Side-chain substitutions in a minibinder against a bacterial response regulatory domain

The site on this bacterial response regulatory domain-containing protein posed a mixed chemical problem. Methionine, valine and phenylalanine side chains lay among acidic and basic groups, and much of the surface was made of loops. A binder had to cover the nonpolar parts while accommodating the polar groups beside them.

Target sequence: MARILIVDDDPDIVEAGTLFLEKEGHTVGAAYSRPEGMEAMATFKPDLLILDVMMEQPDDGFRMAQDLRRAGHTLPILMLTSVATASGLAFGKDDEMVPVDDFTAKPVEPAELVAKVARLLAAPSTPGR

Starting binder, 79 residues: SEKAALKYAADLILVSMMKIPSKYPGQDKEELREFKDELQKVVREIKDPDVMMRRGKEILRRMLRDAGQDPDKLEEIMQ

Predicted complex (target, then binder):
């Protein structure tokens, strides 16, 4: 059981993700923009962040992840993308260039989302963050 | 739509930007940061998806060359 924040400007994505993850017994917070998501990091204090790449700006999710790593946050970040080409990423080695811990492609498959969230929550914090 | 094409182009460029240092570690961190800044500027500022893709790919090919790799490997990276 964990606190999971979903940050995505598409309310349908947030609603669907909330439904899937609450069914697994998680507490889910929502934010719909990068500034709102940054505020929720302080108020909701999630154990895991699900983060869209494009919100108001095309790189908003990437920028948010970078800013969180620069601020010392080590929580798992699962990035949502519109592309399937996320294989070959080496996570946990370079917080500036790869500030996230996994990807999942839209449209979000419930079983895949739940499985990736479970794996990220079970992994120990990466040393050197 | 044009918005969907922009989203796809931006996502592909940013994911590819993360893949290159993942596959070819040990590059100079300051040069990587400069490529990152260029690519983020491309996705923020270019509003034509074809222009964005062309400019993003050129920077990504330079990134590959800087990593000592054939720039044509970009096609594999973007798969």
């Amino acid at each position: 059981m964990a606190r999971i924040l979903i940050v995505d400007d598409d309310p349908d994505i947030v609603e669907a993700g909330t439904l899937f993850l609450e069914k697994e017994g998680h507490t889910v917070g929502a934010a719909y923009s990068r500034p709102e998501g940054m505020e929720a990091m302080a108020t909701f204090k999630p154990d895991l962040l699900i983060l869209d790449v494009m919100m108001e700006q095309p790189d908003d999710g990437f920028r948010m992840a970078q800013d969180l790593r620069r601020a010392g946050h080590t929580l798992p970040i699962l990035m949502l993308t519109s592309v399937a080409t996320a294989s070959g990423l080496a996570f946990g080695k370079d917080d500036e260039m790869v500030p996230v811990d996994d990807f999942t492609a839209k449209p979000v498959e419930p079983a895949e989302l739940v499985a990736k969230v479970a794996r990220l929550l079970a992994a120990p914090s990466t040393p050197g963050r | 739509s044009e918005k969907a094409a922009l989203k796809y182009a931006a996502d592909l460029i940013l994911v590819s930007m993360m893949k290159i240092p993942s596959k070819y570690p040990g590059q100079d961190k300051e040069e990587l940061r400069e490529f990152k800044d260029e690519l983020q500027k491309v996705v923020r500022e270019i509003k034509d998806p074809d222009v964005m893709m062309r400019r993003g790919k050129e920077i990504l090919r330079r990134m590959l060359r800087d990593a000592g790799q054939d720039p044509d490997k970009l096609e594999e990276i973007m798969q």

All structures and binding changes described here were computed rather than measured. The binder met the target through its first two helices. In each round, substitutions were made in the parent sequence, meaning the best design up to that point, and the variant was compared with it.

Round 1 made L6M/S22F in helix 1. Binder L6 grazed target M54, while S22 lay against target L89 and A90 and hydrogen-bonded to the A90 backbone. The predicted result was a loss of binding, and the parent sequence was kept. M6 remained marginal, and F22 rested on target F91 without the serine's contacts. The ring may have been too bulky to sit close to this loop, although its effect was not separated from that of L6M.

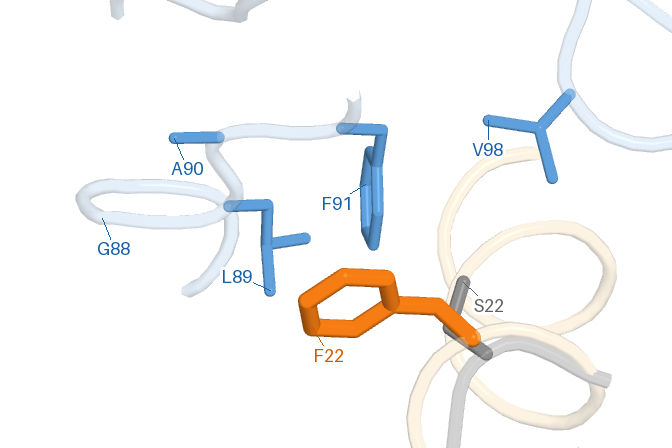
Binder S22F beside target L89, A90, F91 and V98, with the old side chain in gray, the new one in orange and target residues in blue. Here and below, any dashes link polar atoms that lie close in one sampled model; the text goes by what most predictions agree on, which may be fewer bonds.

Round 2 made S22A alone, replacing the same serine beside target L89 and A90. Modelled binding improved, and the variant became the parent sequence. A22 and the neighbouring binder P21 now met target V98, whereas binder M18 lost contact with V98 and binder V43 with target D59. The serine's hydrogen bond was evidently dispensable, and a small nonpolar group probably suited these hydrophobic surroundings better than a hydroxyl.

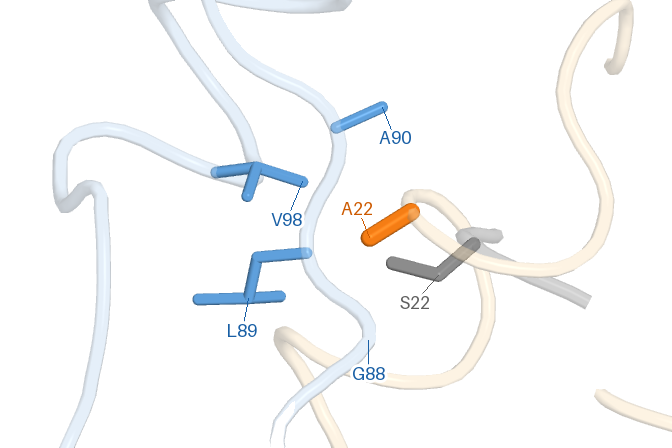
Binder S22A with target L89, A90 and V98.

Round 3 introduced R44K in helix 2. Binder R44 touched target Q57 and formed a salt bridge with target D59, close to the like charge of target R63. The substitution was predicted to be detrimental and was dropped. K44 kept the salt bridge but no longer reached Q57, which suggested that a positive charge alone did not reproduce the arginine's contribution.

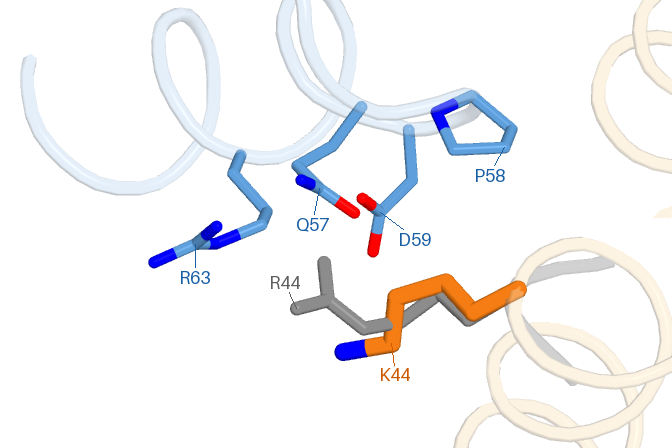
Binder R44K with target Q57, D59 and R63.

Round 4 tested Y8Q in helix 1, where the tyrosine leaned on target V83. The variant was expected to bind about as tightly as the parent sequence, which was retained. Q8 only brushed target S82 and V83, while binder D11 gained a contact with V83. The aromatic ring thus seemed to add little that could not be made up nearby.

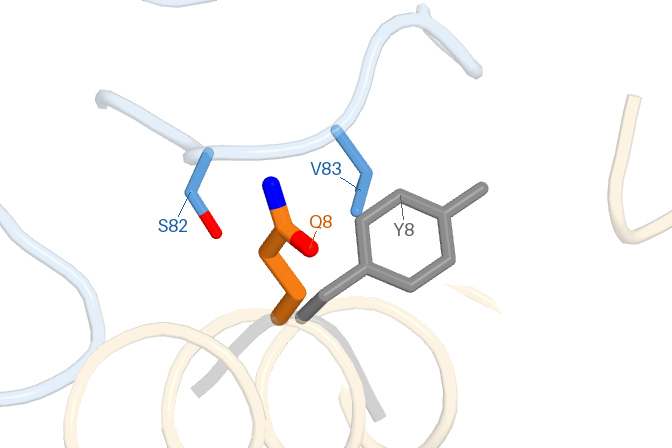
Binder Y8Q beside target S82 and V83.

Round 5 combined L32S/V43D in helix 2. Binder L32 had rested on target M97, and V43 on target P58. Adopting the pair would, by prediction, have brought a large loss of binding, so it was set aside. The variant could not be placed reliably on the target, leaving its contacts unknown. Both substitutions put polar groups at nonpolar contacts, and D43 might also have been repelled by target D59, but neither could be blamed individually.

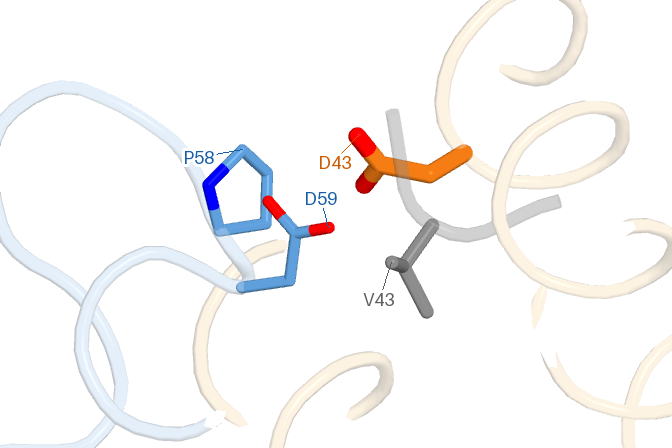
Binder V43D near target P58 and D59, with the variant superimposed on the parent pose.

Round 6 made Y8I/L32V, altering the binder residues that touched target V83 and M97, respectively. Computed binding was greatly weakened, and the parent sequence stood. I8 scarcely reached V83, although V32 still met M97. Contacts shifted along helix 1, where binder V15 exchanged target T81 for T85 and binder P21 lost target V98. These modest shifts did not readily explain so large an effect; two added beta-branched residues, which tend to suit helices less well, may have contributed.

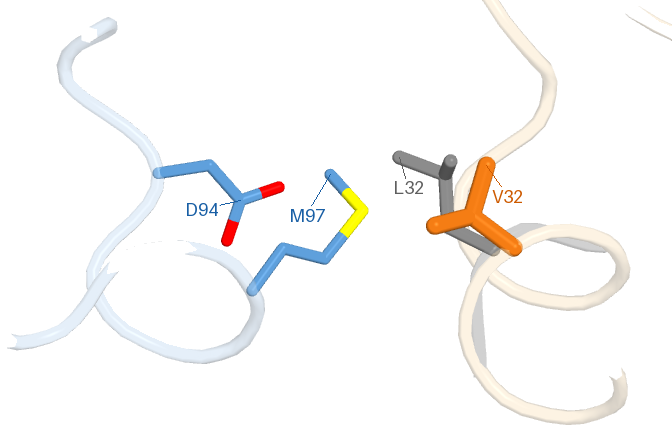
Binder L32V with target D94 and M97.

Round 7 introduced Q40I in helix 2. The glutamine had hydrogen-bonded to target D59 and lain against target F62. The substitution was predicted to be strongly detrimental and was not kept. No dependable bound arrangement emerged. Isoleucine has no side-chain donor to offer a carboxylate, so the lost bond to D59 was a plausible cause, possibly compounded by the branched shape.

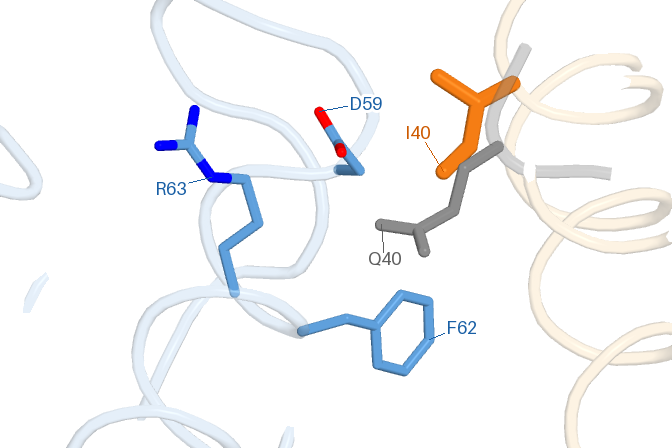
Binder Q40I with target D59, F62 and R63.

Round 8 tested D11S/Q79R. Binder D11, in helix 1, contacted target V53 and hydrogen-bonded to both the side chain and backbone of target S82, whereas the terminal Q79 merely skimmed target A84 and T85. The variant was expected to bind far less tightly and was discarded. S11 made only glancing contact with target V53, S82 and V83, and R79 stayed peripheral. Loss of the S82 hydrogen bonds was the likelier explanation, though D11S was not tested alone.

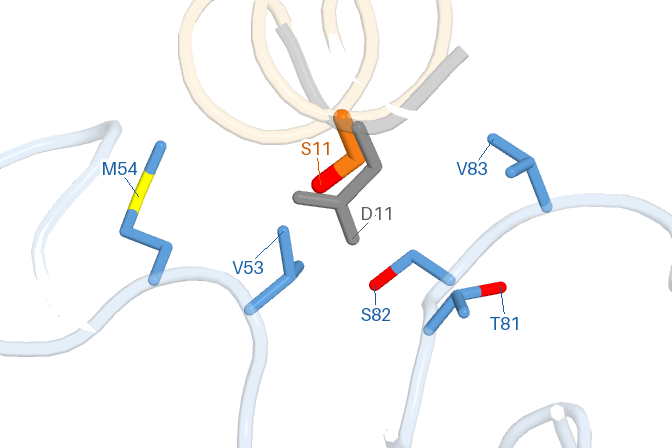
Binder D11S with target V53, T81, S82 and V83.

Round 9 made D11P/M17E in helix 1, replacing the aspartate bonded to target S82 and a methionine lying on target F62. A large loss of binding was predicted, and neither substitution was carried forward. The binder's position on the target was too uncertain to interpret. Proline could have distorted the helix as well as removing the hydrogen bonds, while glutamate would have brought a charge against a nonpolar ring.

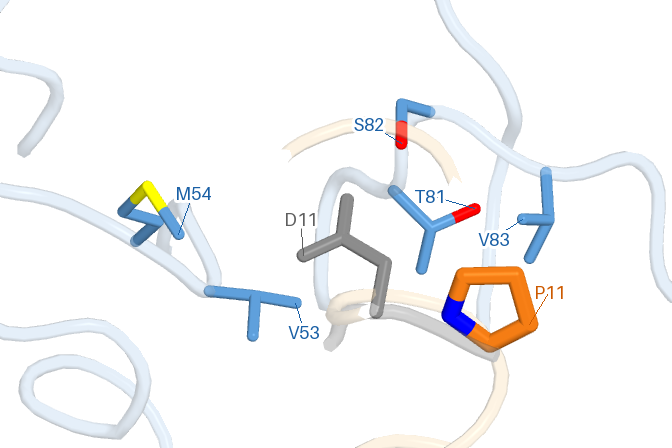
Binder D11P near target V53, T81 and S82, with the variant overlaid on the parent pose.

Round 10 combined K36S/R44H in helix 2. Binder K36 lay across target F62 and M97, near the positive target R70, and R44 touched target Q57 and paired with target D59. Modelled binding fell sharply, leaving the parent sequence unchanged. S36 barely reached target F62 and Q66. H44 still touched Q57 and hydrogen-bonded to D59, but binder Q40 lost its own bond to D59. That loss and the reduced coverage at position 36 may both have mattered.

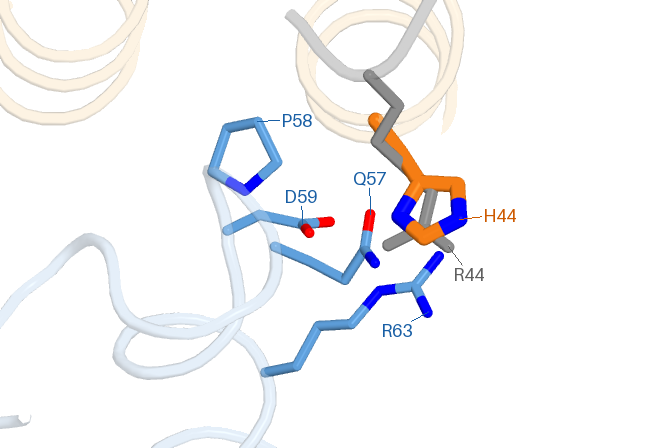
Binder R44H with target Q57, D59 and R63.

Round 11 introduced K7Y in helix 1, where the lysine lay along target M54 near the like charge of target K106. The computed verdict was strongly detrimental, and lysine was retained. Y7 still contacted M54, and binder D11 even gained a hydrogen bond to target T81, so the contacts did not account for the result. One possibility was a lost attraction to target D52, with which K7 had formed a salt bridge in the starting design, though not in this parent sequence.

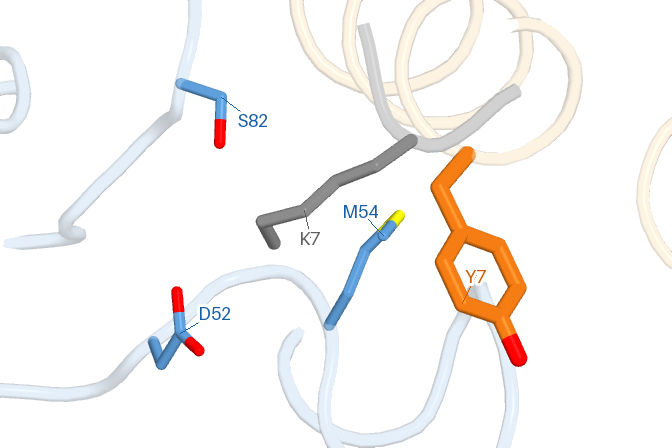
Binder K7Y with target D52, M54 and S82.

Round 12 tested M17N/L32Y, at the helix 1 contact with target F62 and the helix 2 contact with target M97. The variant was predicted to bind much less tightly and was not adopted. It had no well-defined placement on the target. The short, polar asparagine may have covered F62 poorly, or the tyrosine may have crowded M97; the round could not distinguish these effects.

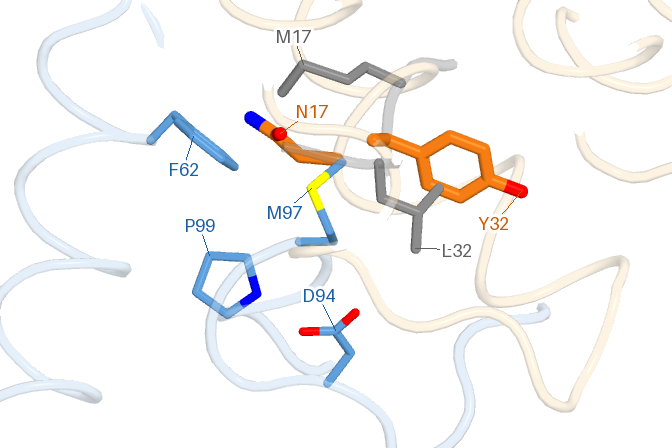
Binder M17N/L32Y near target F62, D94, M97 and P99, with the variant superimposed on the parent pose.

Round 13 made K36Q/R44V, replacing the lysine over target F62 and M97 and the arginine paired with target D59. The predicted result was an improvement in binding, and both substitutions entered the parent sequence. Q36 lay against M97 and hydrogen-bonded to its backbone, while V44 only grazed target Q57, P58 and D59. Binder R33 gained a salt bridge with target E96 and a contact with M97, which binder P21 no longer touched. The new bonds, together with less positive charge near target R63 and R70, may have outweighed the lost arginine contacts. Whether V44 helped or was merely tolerated remained open.

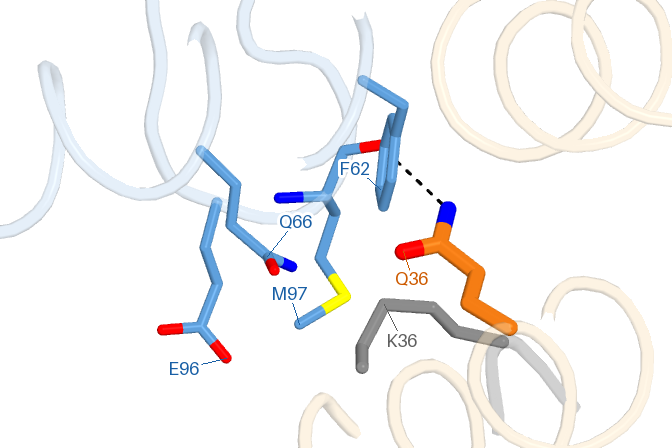
Binder K36Q with target F62, Q66, E96 and M97.

Round 14 introduced D11E, lengthening the acidic side chain that touched target V53 and bonded to target S82. Computed binding was essentially unchanged, so aspartate stayed. E11 preserved the S82 hydrogen bonds, added one to target T81 and reached target M54. It also approached the negative target D52, and binder V15 lost contact with T81, so gains and costs may have cancelled.

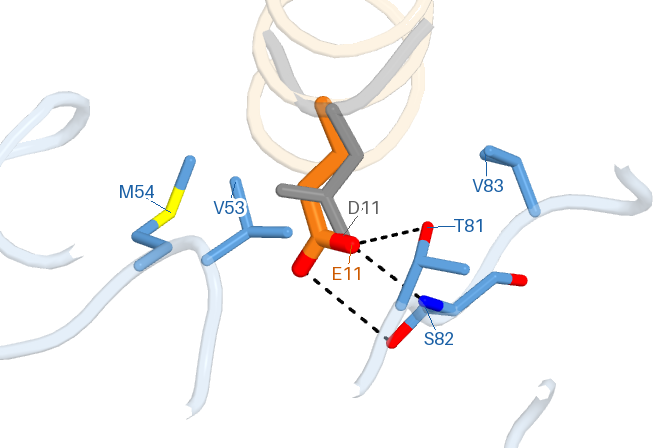
Binder D11E with target V53, M54, T81 and S82.

Round 15 combined A10E/M18E in helix 1. Binder A10 lightly touched target M54 and P58, whereas M18 sat among target F62, P99 and F103. The pair was predicted to be highly detrimental and was dropped. No trustworthy complex was obtained. Removing a carboxylate from water to place it in the nonpolar surroundings of position 18 would probably have been costly, although E10 may have contributed too.

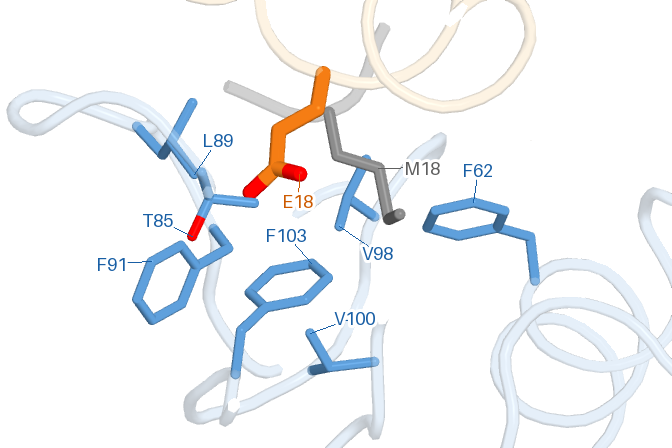
Binder M18E with target F62, L89, F91, V98 and F103.

Round 16 tested L14I/I59V. Binder L14, in helix 1, contacted target V53 and D59, while binder I59, in helix 3, made no consistent contact with the target. The variant was expected to bind more tightly and became the parent sequence. I14 kept the same partners, and V59 still lacked any steady ones. New contacts appeared elsewhere, joining binder M18 to target M79, binder K23 to target L89 and binder Q36 to target F62. This suggested a subtle reseating of the helices, which either substitution could have caused.

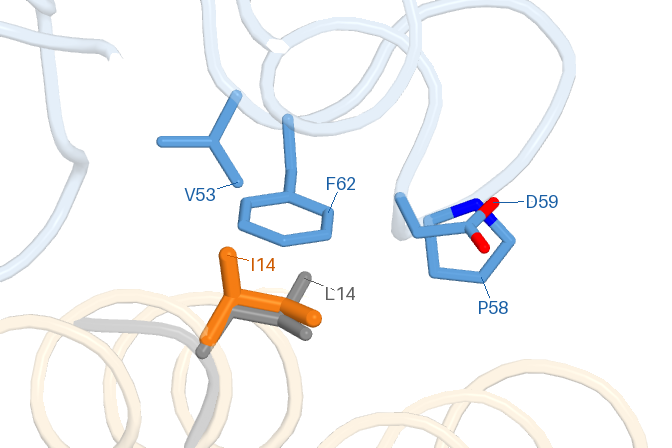
Binder L14I with target V53, P58, D59 and F62.

Round 17 made A22T/Q36V. Binder A22 was by then nestled among target L89, F91 and V98, and Q36 touched target F62 and M97 while bonding to the M97 backbone. Taking on the pair was predicted to reduce binding, and the parent sequence was kept. T22 lost V98, and V36 retained both neighbours but could not form the hydrogen bond. Binder M18 also shifted from target M79 to V98 and V100. Extra bulk at position 22 and the missing amide at position 36 were both plausible causes.

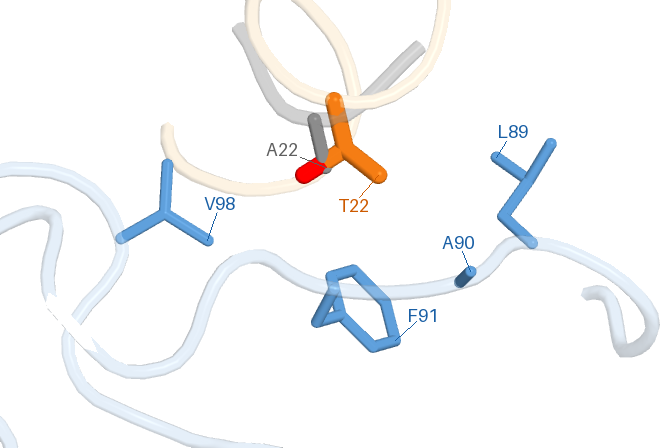
Binder A22T with target L89, A90, F91 and V98.

The best design overall was the one from round 16. It carried L14I/S22A/K36Q/R44V/I59V and was predicted to bind far better than the starting binder, with a confidently modelled interface.

Final binder sequence: SEKAALKYAADLIIVSMMKIPAKYPGQDKEELREFQDELQKVVVEIKDPDVMMRRGKEVLRRMLRDAGQDPDKLEEIMQ

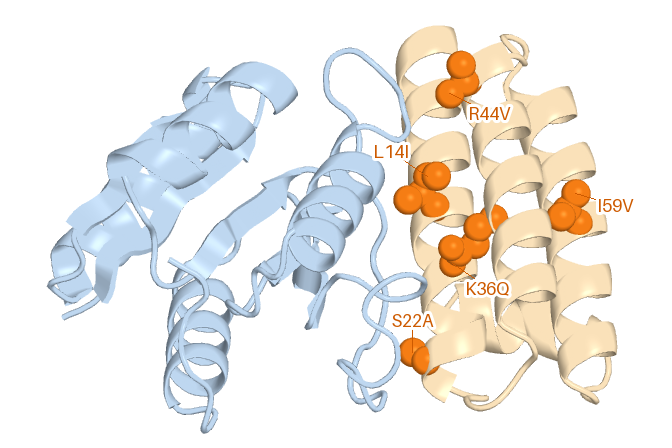
The whole final complex, with the target in pale blue, the binder in pale orange and the side chains that differ from the start as orange spheres.

Taken together, the predictions favored a nonpolar core flanked by well-placed hydrogen bonds. On binder helix 1, I14, V15, M17 and M18 covered target V53, F62, M79, P99 and F103, and a small alanine at position 22 fitted against target L89, F91 and V98. On helix 2, L32 and V43 supplied hydrophobic contacts with target M97 and P58. The favored polar groups were a carboxylate of either length at binder position 11 for target S82, glutamine at 40 for target D59, and glutamine at 36 for the target M97 backbone, accompanied by binder R33 pairing with target E96. Lysine was strongly preferred to tyrosine at binder position 7, whereas position 8 tolerated glutamine, and the salt bridge at 44 could be given up when K36Q came with it.

The predictions disfavored a nonpolar isoleucine at binder position 40. They also went against variants with polar or charged residues at 17, 18, 32 or 43, serine or proline at 11, phenylalanine or threonine at 22, serine or valine at 36, or the branched pair Y8I/L32V. Because these latter cautions came from paired substitutions, they were less certain than the preferences at positions 7 and 40, or that for alanine over serine at 22, each of which was tested alone.